The target was a phytanoyl-CoA dioxygenase family protein from Alphaproteobacteria. Its binding site combined loops and strands with two charged helical residues.

Target sequence: MAYENLRVQAHKGALFETPVVTAKLTGGEALLRDLEEVSRRRMAQDPEGMKRSNVGGWHSDTQMIDWGGAPARALAEKAIAMAKRLSAFSNATHDDFDWWAQMWVNISGPGASNHMHVHPGNLWSAVLYLDMGGTGDDGDDISECGGHFYFEDPRFPIAMMHNTRFRFVGEDGQPQPVQPEIRPRRGDLIMFPAWLRHGVRPYEGQRERISIAMNVDAIPR

Starting minibinder, 86 residues: GEDKRLLMDRLYDLYLEVSGAADDYLADEISEEEFEEFVRRKLREFEEFKAKFPGIAPNVRRYIDYKLRRLREYVRYVIRMKRLMQ

Co-folded model of the target and the binder:
């Protein structure tokens, strides 16, 4: 071959990475129990709740910080602190903003799901998992119950992609999924950009799933 | 209070409804005219609802007014982006 010495040296990088942060609350068991208690009390007081992305199940109003007491306020403080550490601003500091959070509860029984959705106008969304449900006395076998949290690659189904079989090759050499799933456990807090599409697969377990969702924003002073 | 909750829940809904309509418009599911009319109607409905609560706390009022301003800016941006893609 006339160009036998031709070689291509390449560096693969990424731009515009989409941060997804998974965290675990340590020392938080009392907080998780107190959050579950106030959530169930609210459901008893407002059994209709709100209809949003949820199919079946119960979705509280968005003001849990106001009615959830000290545990809800503590969770909001941690979520805002986490959002601050993940955020930077051009020509400004965190103190140039008033930080706000909205918070609500999802309690789901068999057959419940959440439609894929986003939270425009916020910086971050987060979910704390209180109870993953299950089918047995142990309550931990969520792999068979569905209810998995999933994202959608914001580039798919981007209207500009003509080849629906196309996938990027991941770091492990495998096709990157277009709807990656996360399988959280009790006490896991997941934070992600509010523009990232996400949902919850249908849940088929017997025990109620309980999660707390939040949106975080920073409002100019 | 209950006034704050009602306004904040309604604002949450407004953002979801407008965002959904913007997605439909960007995907050619609805026309620009249909998108603009939907947004105009939803914003008018929210302003009428907000007017029922003149005593809302100043910080809540400021938050809501800011979010409404950003939502209007977002709508204009979406229309501009779609037109540039034509």
């Amino acid at each position: 071959m006339a160009y036998e010495n031709l070689r291509v040296q390449a560096h693969k990088g990424a731009l515009f990475e989409t941060p997804v942060v998974t965290a675990k609350l340590t020392g938080g068991e009392a907080l998780l129990r107190d959050l579950e208690e106030v959530s169930r009390r609210r459901m008893a007081q407002d059994p209709e709740g709100m209809k949003r992305s949820n199919v079946g199940g119960w979705h509280s109003d968005t003001q849990m910080i106001d009615w959830g007491g000290a545990p809800a306020r503590a969770l909001a403080e941690k979520a805002i602190a986490m959002a601050k550490r993940l955020s930077a601003f051009s020509n400004a500091t965190h103190d140039d903003f008033d930080w706000w959070a909205q918070m609500w509860v999802n309690i789901s029984g068999p057959g419940a799901s959440n439609h894929m959705h986003v939270h425009p106008g916020n910086l971050w969304s987060a979910v704390l998992y209180l109870d993953m449900g299950g089918t047995g006395d142990d309550g931990d076998d969520i792999s068979e119950c569905g209810g998995h949290f999933y994202f959608e690659d914001p580039r798919f189904p981007i209207a500009m992609m003509h080849n629906t079989r196309f996938r990027f090759v991941g770091e492990d050499g495998q096709p990157q999924p277009v709807q990656p799933e996360i399988r959280p456990r009790r006490g896991d807090l997941i934070m992600f950009p509010a523009w990232l599409r996400h949902g919850v697969r249908p849940y088929e377990g017997q025990r109620e799933r309980i999660s707390i969702a939040m949106n975080v924003d920073a409002i100019p002073r | 209070g209950e006034d704050k909750r009602l306004l904040m829940d309604r604002l949450y809904d407004l953002y979801l409804e407008v965002s959904g309509a913007a997605d439909d418009y960007l995907a050619d599911e609805i026309s620009e005219e249909e998108f603009e009319e939907f947004v105009r109607r939803k914003l008018r409905e929210f302003e009428e609802f907000k007017a029922k609560f003149p005593g809302i706390a100043p910080n809540v009022r400021r938050y809501i007014d800011y979010k409404l301003r950003r939502l209007r800016e977002y709508v204009r941006y979406v229309i501009r982006m779609k037109r540039l893609m034509q």

Binder helix 1 lay against the target loops bearing R52, D61 to Q63 and P120, while helix 3 met the strand residues D98, W100, D217 and I219. All structures and outcomes described here are computed predictions, untested by experiment. Each trial modified the template, the best design up to that point.

## Trial 1: D23->Q

Binder D23, in helix 1, had no steady contact with the target. Substitution by glutamine left predicted binding unchanged, and the template was retained. Q23 found no partner either, suggesting that this charge mattered little.

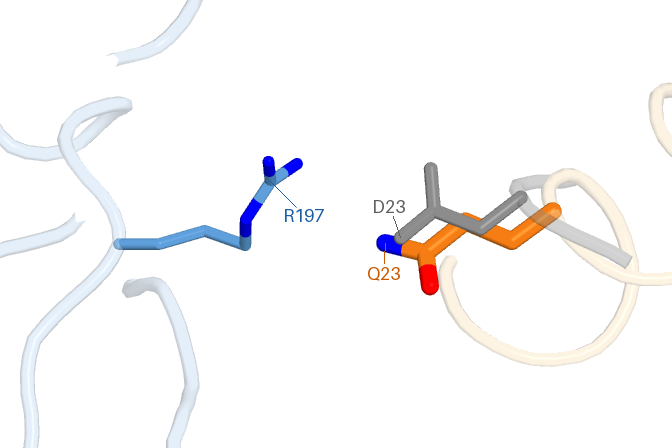
D23->Q, with the old side chain in gray, the new in orange and target R197 in blue. Each close-up shows one of several predicted models, with close polar atoms joined by dashes; some don't hold up in repeat predictions, and the text doesn't count them.

## Trial 2: M8->L/Y12->S/L16->Y/N59->D

Binder M8 rested against target Q63, W100 and Q102, and Y12 against R52, T62 and W104. L16 only grazed target R52 and V118, as N59 did W100. The variant ranked about the same and was not adopted. L8 kept only Q63, S12 hydrogen-bonded to R52, and D59 remained marginal. Y16 met R52 and P120 and hydrogen-bonded to H119, perhaps offsetting the lost packing.

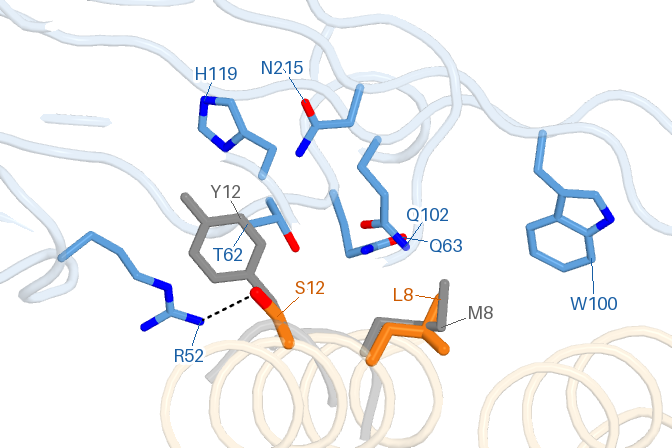
Y12->S and M8->L among target R52, T62, Q63, W100 and Q102.

## Trial 3: Y12->W

Tryptophan replaced binder Y12, which lay against target R52, T62 and W104. Predicted binding was essentially unchanged, so tyrosine stayed. The larger ring also reached target H119, but binder D9 lost its hydrogen bond to the T62 backbone, possibly cancelling any benefit.

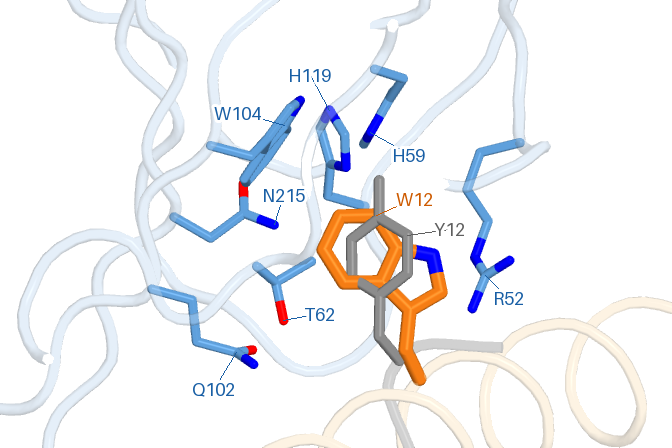
Y12->W beside target R52, T62, W104 and H119.

## Trial 4: L16->Q

Binder L16, in helix 1, made only glancing contact with target R52 and V118. Glutamine improved predicted binding, and this design became the template. Q16 touched P120 and hydrogen-bonded to the V118 backbone. An amide probably suited this loop because it could pair with a main-chain polar group, which leucine cannot.

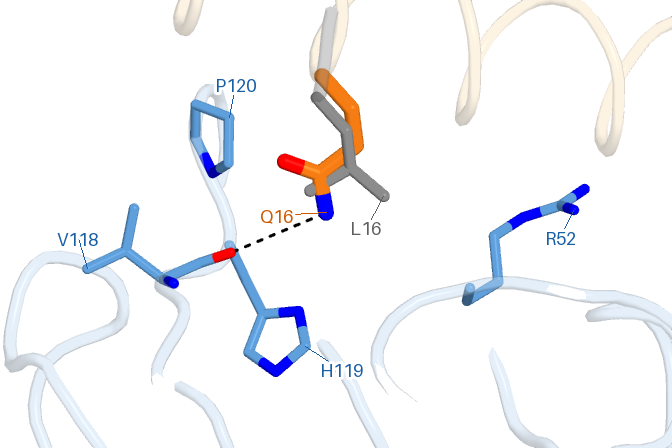
L16->Q with target R52, V118, H119 and P120.

## Trial 5: M8->Q/D13->E/Y15->F/Q16->L

In helix 1, M8 contacted target Q63, W100 and Q102, D13 paired with R52, Y15 covered P120 and G121, and Q16 engaged V118 and P120. The variant was a poorer predicted binder and was set aside. E13 and F15 preserved their contacts, but Q8 held only a hydrogen bond to Q63, and L16 had no lasting partner. The losses at positions 8 and 16 were plausible causes, though neither was isolated here.

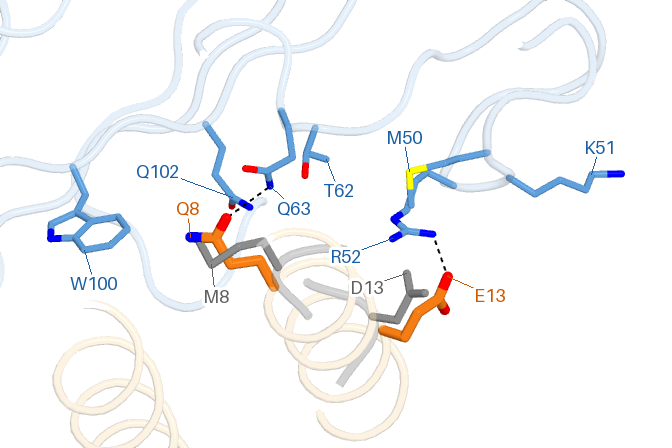
M8->Q and D13->E near target R52, Q63, W100 and Q102.

## Trial 6: R76->A

Binder R76, in helix 3, lay away from the target. Trimming it to alanine made no appreciable difference to the ranking, and the template stood. A76 was likewise outside the interface.

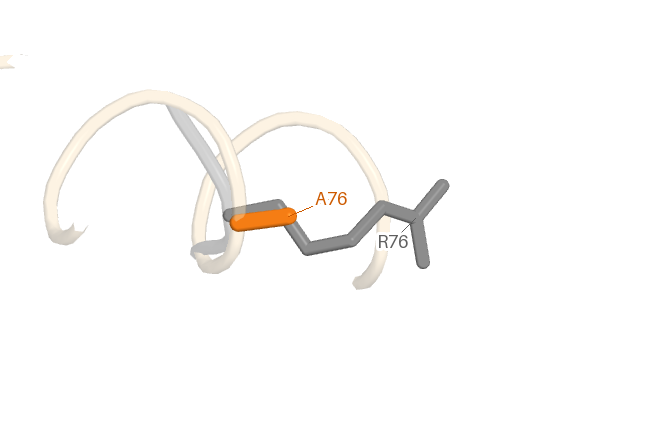
R76->A, with no target residue close enough to draw.

## Trial 7: N59->D

Binder N59, in helix 3, scarcely reached target W100. Aspartate was predicted to stabilize the complex and was carried forward. D59 settled against W100, while binder M8 lost target Q102. Closer packing may have helped, although the contacts did not explain why an acid was preferred. In trial 2, the accompanying substitutions may have masked this benefit.

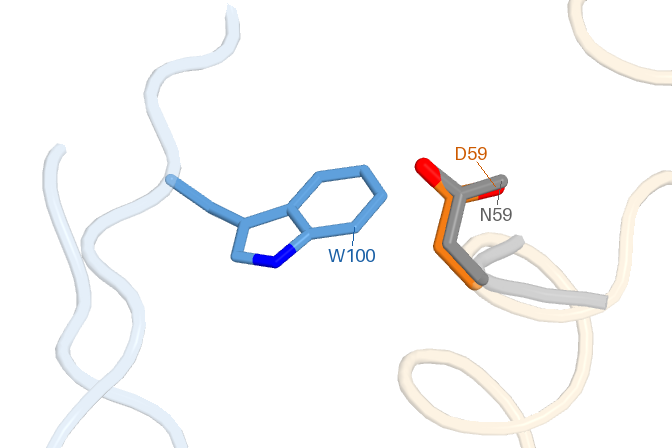
N59->D beside target W100.

## Trial 8: D9->N

Binder D9, in helix 1, formed a salt bridge with target R52, hydrogen-bonded to the side chain and backbone of T62, and touched M50 and D61. Asparagine reduced predicted binding and was rejected. The binder adopted a different pose, with N9 engaging only Q63. Because the two side chains are similar in size, the negative charge probably anchored the helix, despite the nearby acid D61.

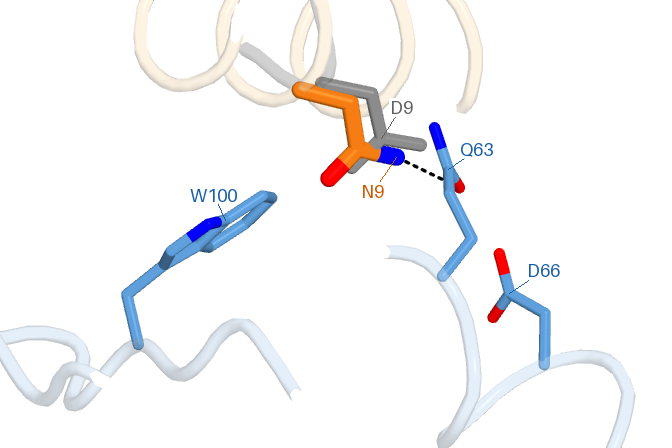
D9->N near target Q63, D66 and W100, with the old binder laid onto the new pose.

## Trial 9: Y12->R

Arginine replaced the ring of binder Y12, which contacted target R52, T62 and W104. The design ranked worse, and tyrosine was kept. R12 still touched T62 but lost W104 and brought a positive charge close to R52. Repulsion was a likely cause, since uncharged tryptophan had been tolerated, as had serine alongside other substitutions.

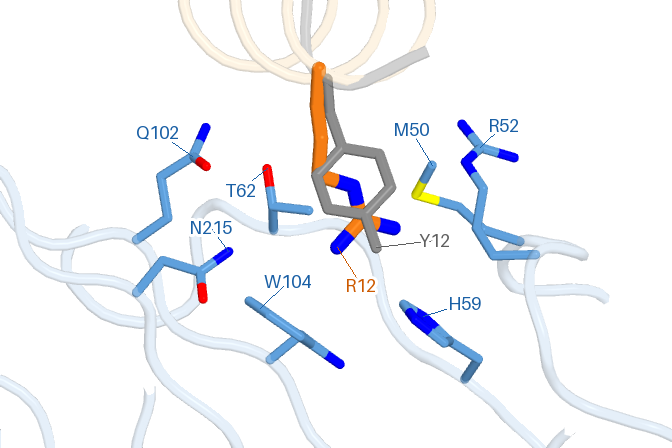
Y12->R among target R52, T62 and W104.

## Trial 10: S19->D

Binder S19, in helix 1, rested on target P120. With aspartate, predicted binding was unchanged, and the template remained as before. D19 made the same contact, and its charge found no partner.

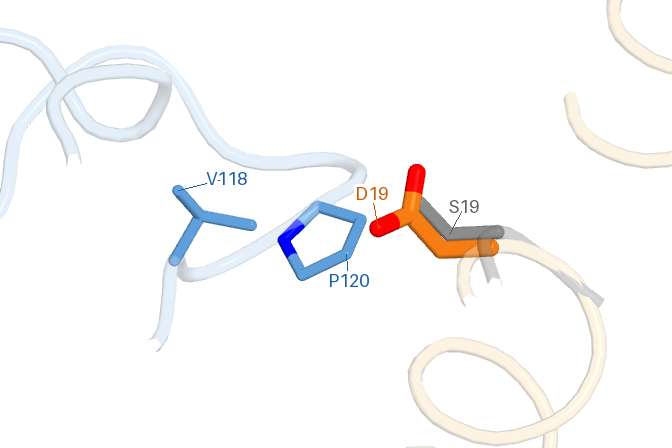
S19->D next to target V118 and P120.

## Trial 11: D9->E/S19->D/L26->F/D59->R

Binder D9 held target R52 and T62, S19 touched P120, D59 touched W100, and L26 had no steady contact. Together the substitutions were predicted to strengthen binding, and all four entered the template.

E9 kept the salt bridge and T62 hydrogen bonds while adding packing against T62. R59 retained W100 and formed a salt bridge with target D98, taking over from binder R62. Binder K4 gained a hydrogen bond to Q63, whereas Q16 lost contact with P120. Since D19 alone had been neutral and F26 made no contact, the longer side chains at 9 and 59 were the likelier contributors, but their effects could not be separated.

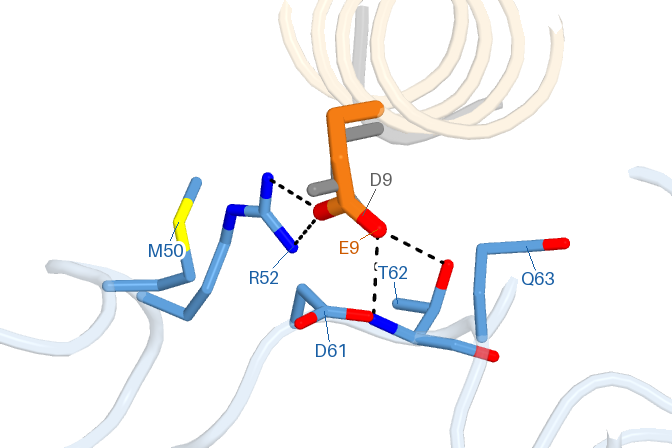
D9->E with target M50, R52, D61, T62 and Q63.

## Trial 12: K4->W

Binder K4, early in helix 1, formed a salt bridge with target D66 and a hydrogen bond with Q63. Tryptophan greatly reduced predicted binding and was discarded. W4 lay against both residues without either polar interaction, and binder R59 lost its bridge to D98. Packing apparently could not replace charge pairing.

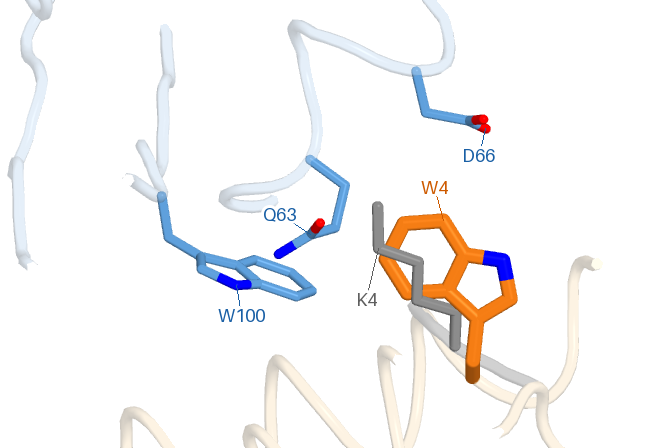
K4->W near target Q63, D66 and W100.

## Trial 13: K4->Y

Tyrosine next replaced binder K4, the partner of target Q63 and D66. This was a far poorer predicted binder, so lysine stayed. Y4 merely leaned on D66. The R59 bridge survived this time, pointing to the loss of lysine's own interactions as the cost shared by both aromatic substitutions.

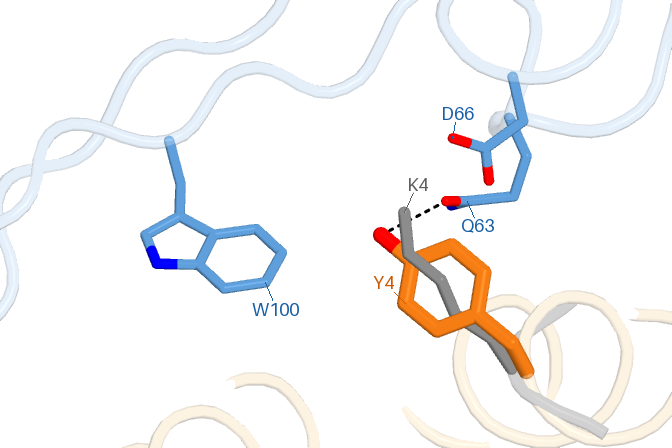
K4->Y beside target Q63, D66 and W100.

## Trial 14: R5->W/R59->K/Y63->V/K67->T

Binder R5 touched target D61 and Q63, near the like-charged R42. In helix 3, R59 engaged target D98 and W100, Y63 covered W100 and I219, and K67 bonded to D217 and the G121 backbone. The combination ranked far worse and was dropped. No reliable pose emerged, so new contacts could not be assigned. Shortening Y63 and K67 may have undermined helix 3's hold, but no single substitution could be blamed.

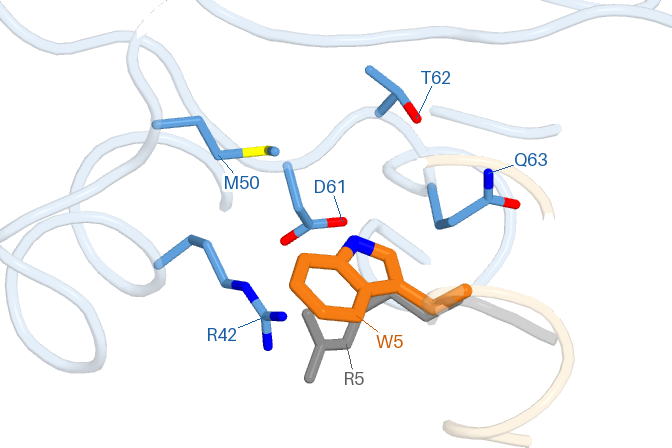
R5->W with target R42, D61 and Q63.

## Trial 15: E9->D/Q16->L/D19->S/R59->N

These substitutions restored four starting residues. Binder E9 had engaged target R52 and T62, Q16 the V118 backbone, D19 the P120 ring, and R59 both D98 and W100. The reversal was predicted to weaken binding sharply and was not kept. D9 retained the T62 hydrogen bonds but lacked the R52 bridge, L16 touched R52 instead of bonding to V118, and N59 only brushed W100. S19 still met P120. The lost polar interactions probably mattered collectively, and the remaining F26 did not compensate.

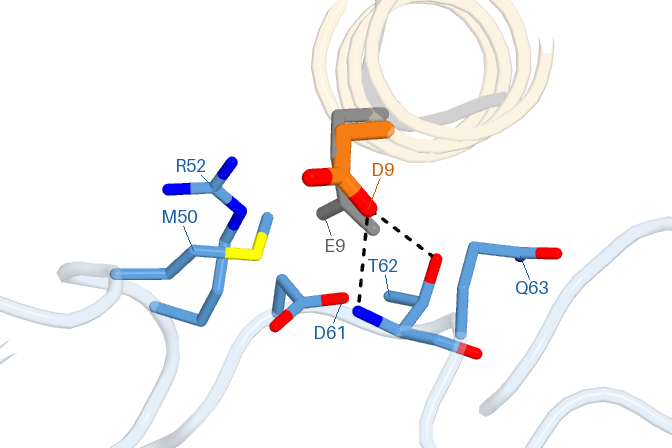
E9->D among target M50, R52, D61 and T62.

## Trial 16: E9->R

This substitution reversed the charge of binder E9, which paired with target R52 and hydrogen-bonded to T62. It was predicted to destabilize the complex severely, and glutamate was retained. The pose changed, with R9 contacting Q63 and W100 and pairing with D66. As with asparagine, removing the acid seemed to release the anchor, here probably aggravated by repulsion from R52.

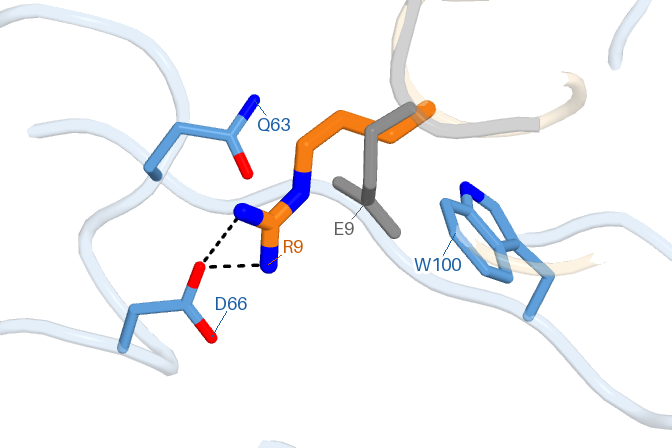
E9->R near target Q63, D66 and W100, with the old binder laid onto the new pose.

## The final design and the target's preferences

The best design came from trial 11. It carried D9->E/L16->Q/S19->D/L26->F/N59->R, ranked far better than the start and had a confidently predicted interface.

Final sequence: GEDKRLLMERLYDLYQEVDGAADDYFADEISEEEFEEFVRRKLREFEEFKAKFPGIAPRVRRYIDYKLRRLREYVRYVIRMKRLMQ

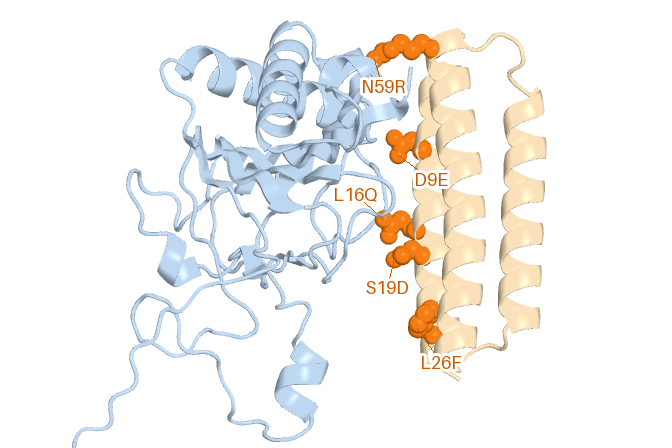
The final complex, with the target pale blue, the binder pale orange and side chains that differ from the start as orange spheres.

On binder helix 1, the predictions favored lysine at 4 for target D66 and Q63, an acid at 9 for R52 and T62, and glutamine at 16 for the V118 backbone. Position 12 accepted tyrosine or tryptophan. The best design also kept methionine at 8 against target W100, an acid at 13 beside R52 and an aromatic ring at 15 over P120, although none was varied alone.

On helix 3, they favored a side chain at 59 that reached target W100, with arginine also pairing with D98. Binder Y63 and Y66 covered the hydrophobic surface around target I219, and K67 paired with D217, but their individual importance was not established. Substitutions at binder positions 19, 23 and 76 made little difference. The predictions argued against aromatic residues at 4, an amide or positive charge at 9, arginine at 12, and replacing several helix 3 contacts together with R5.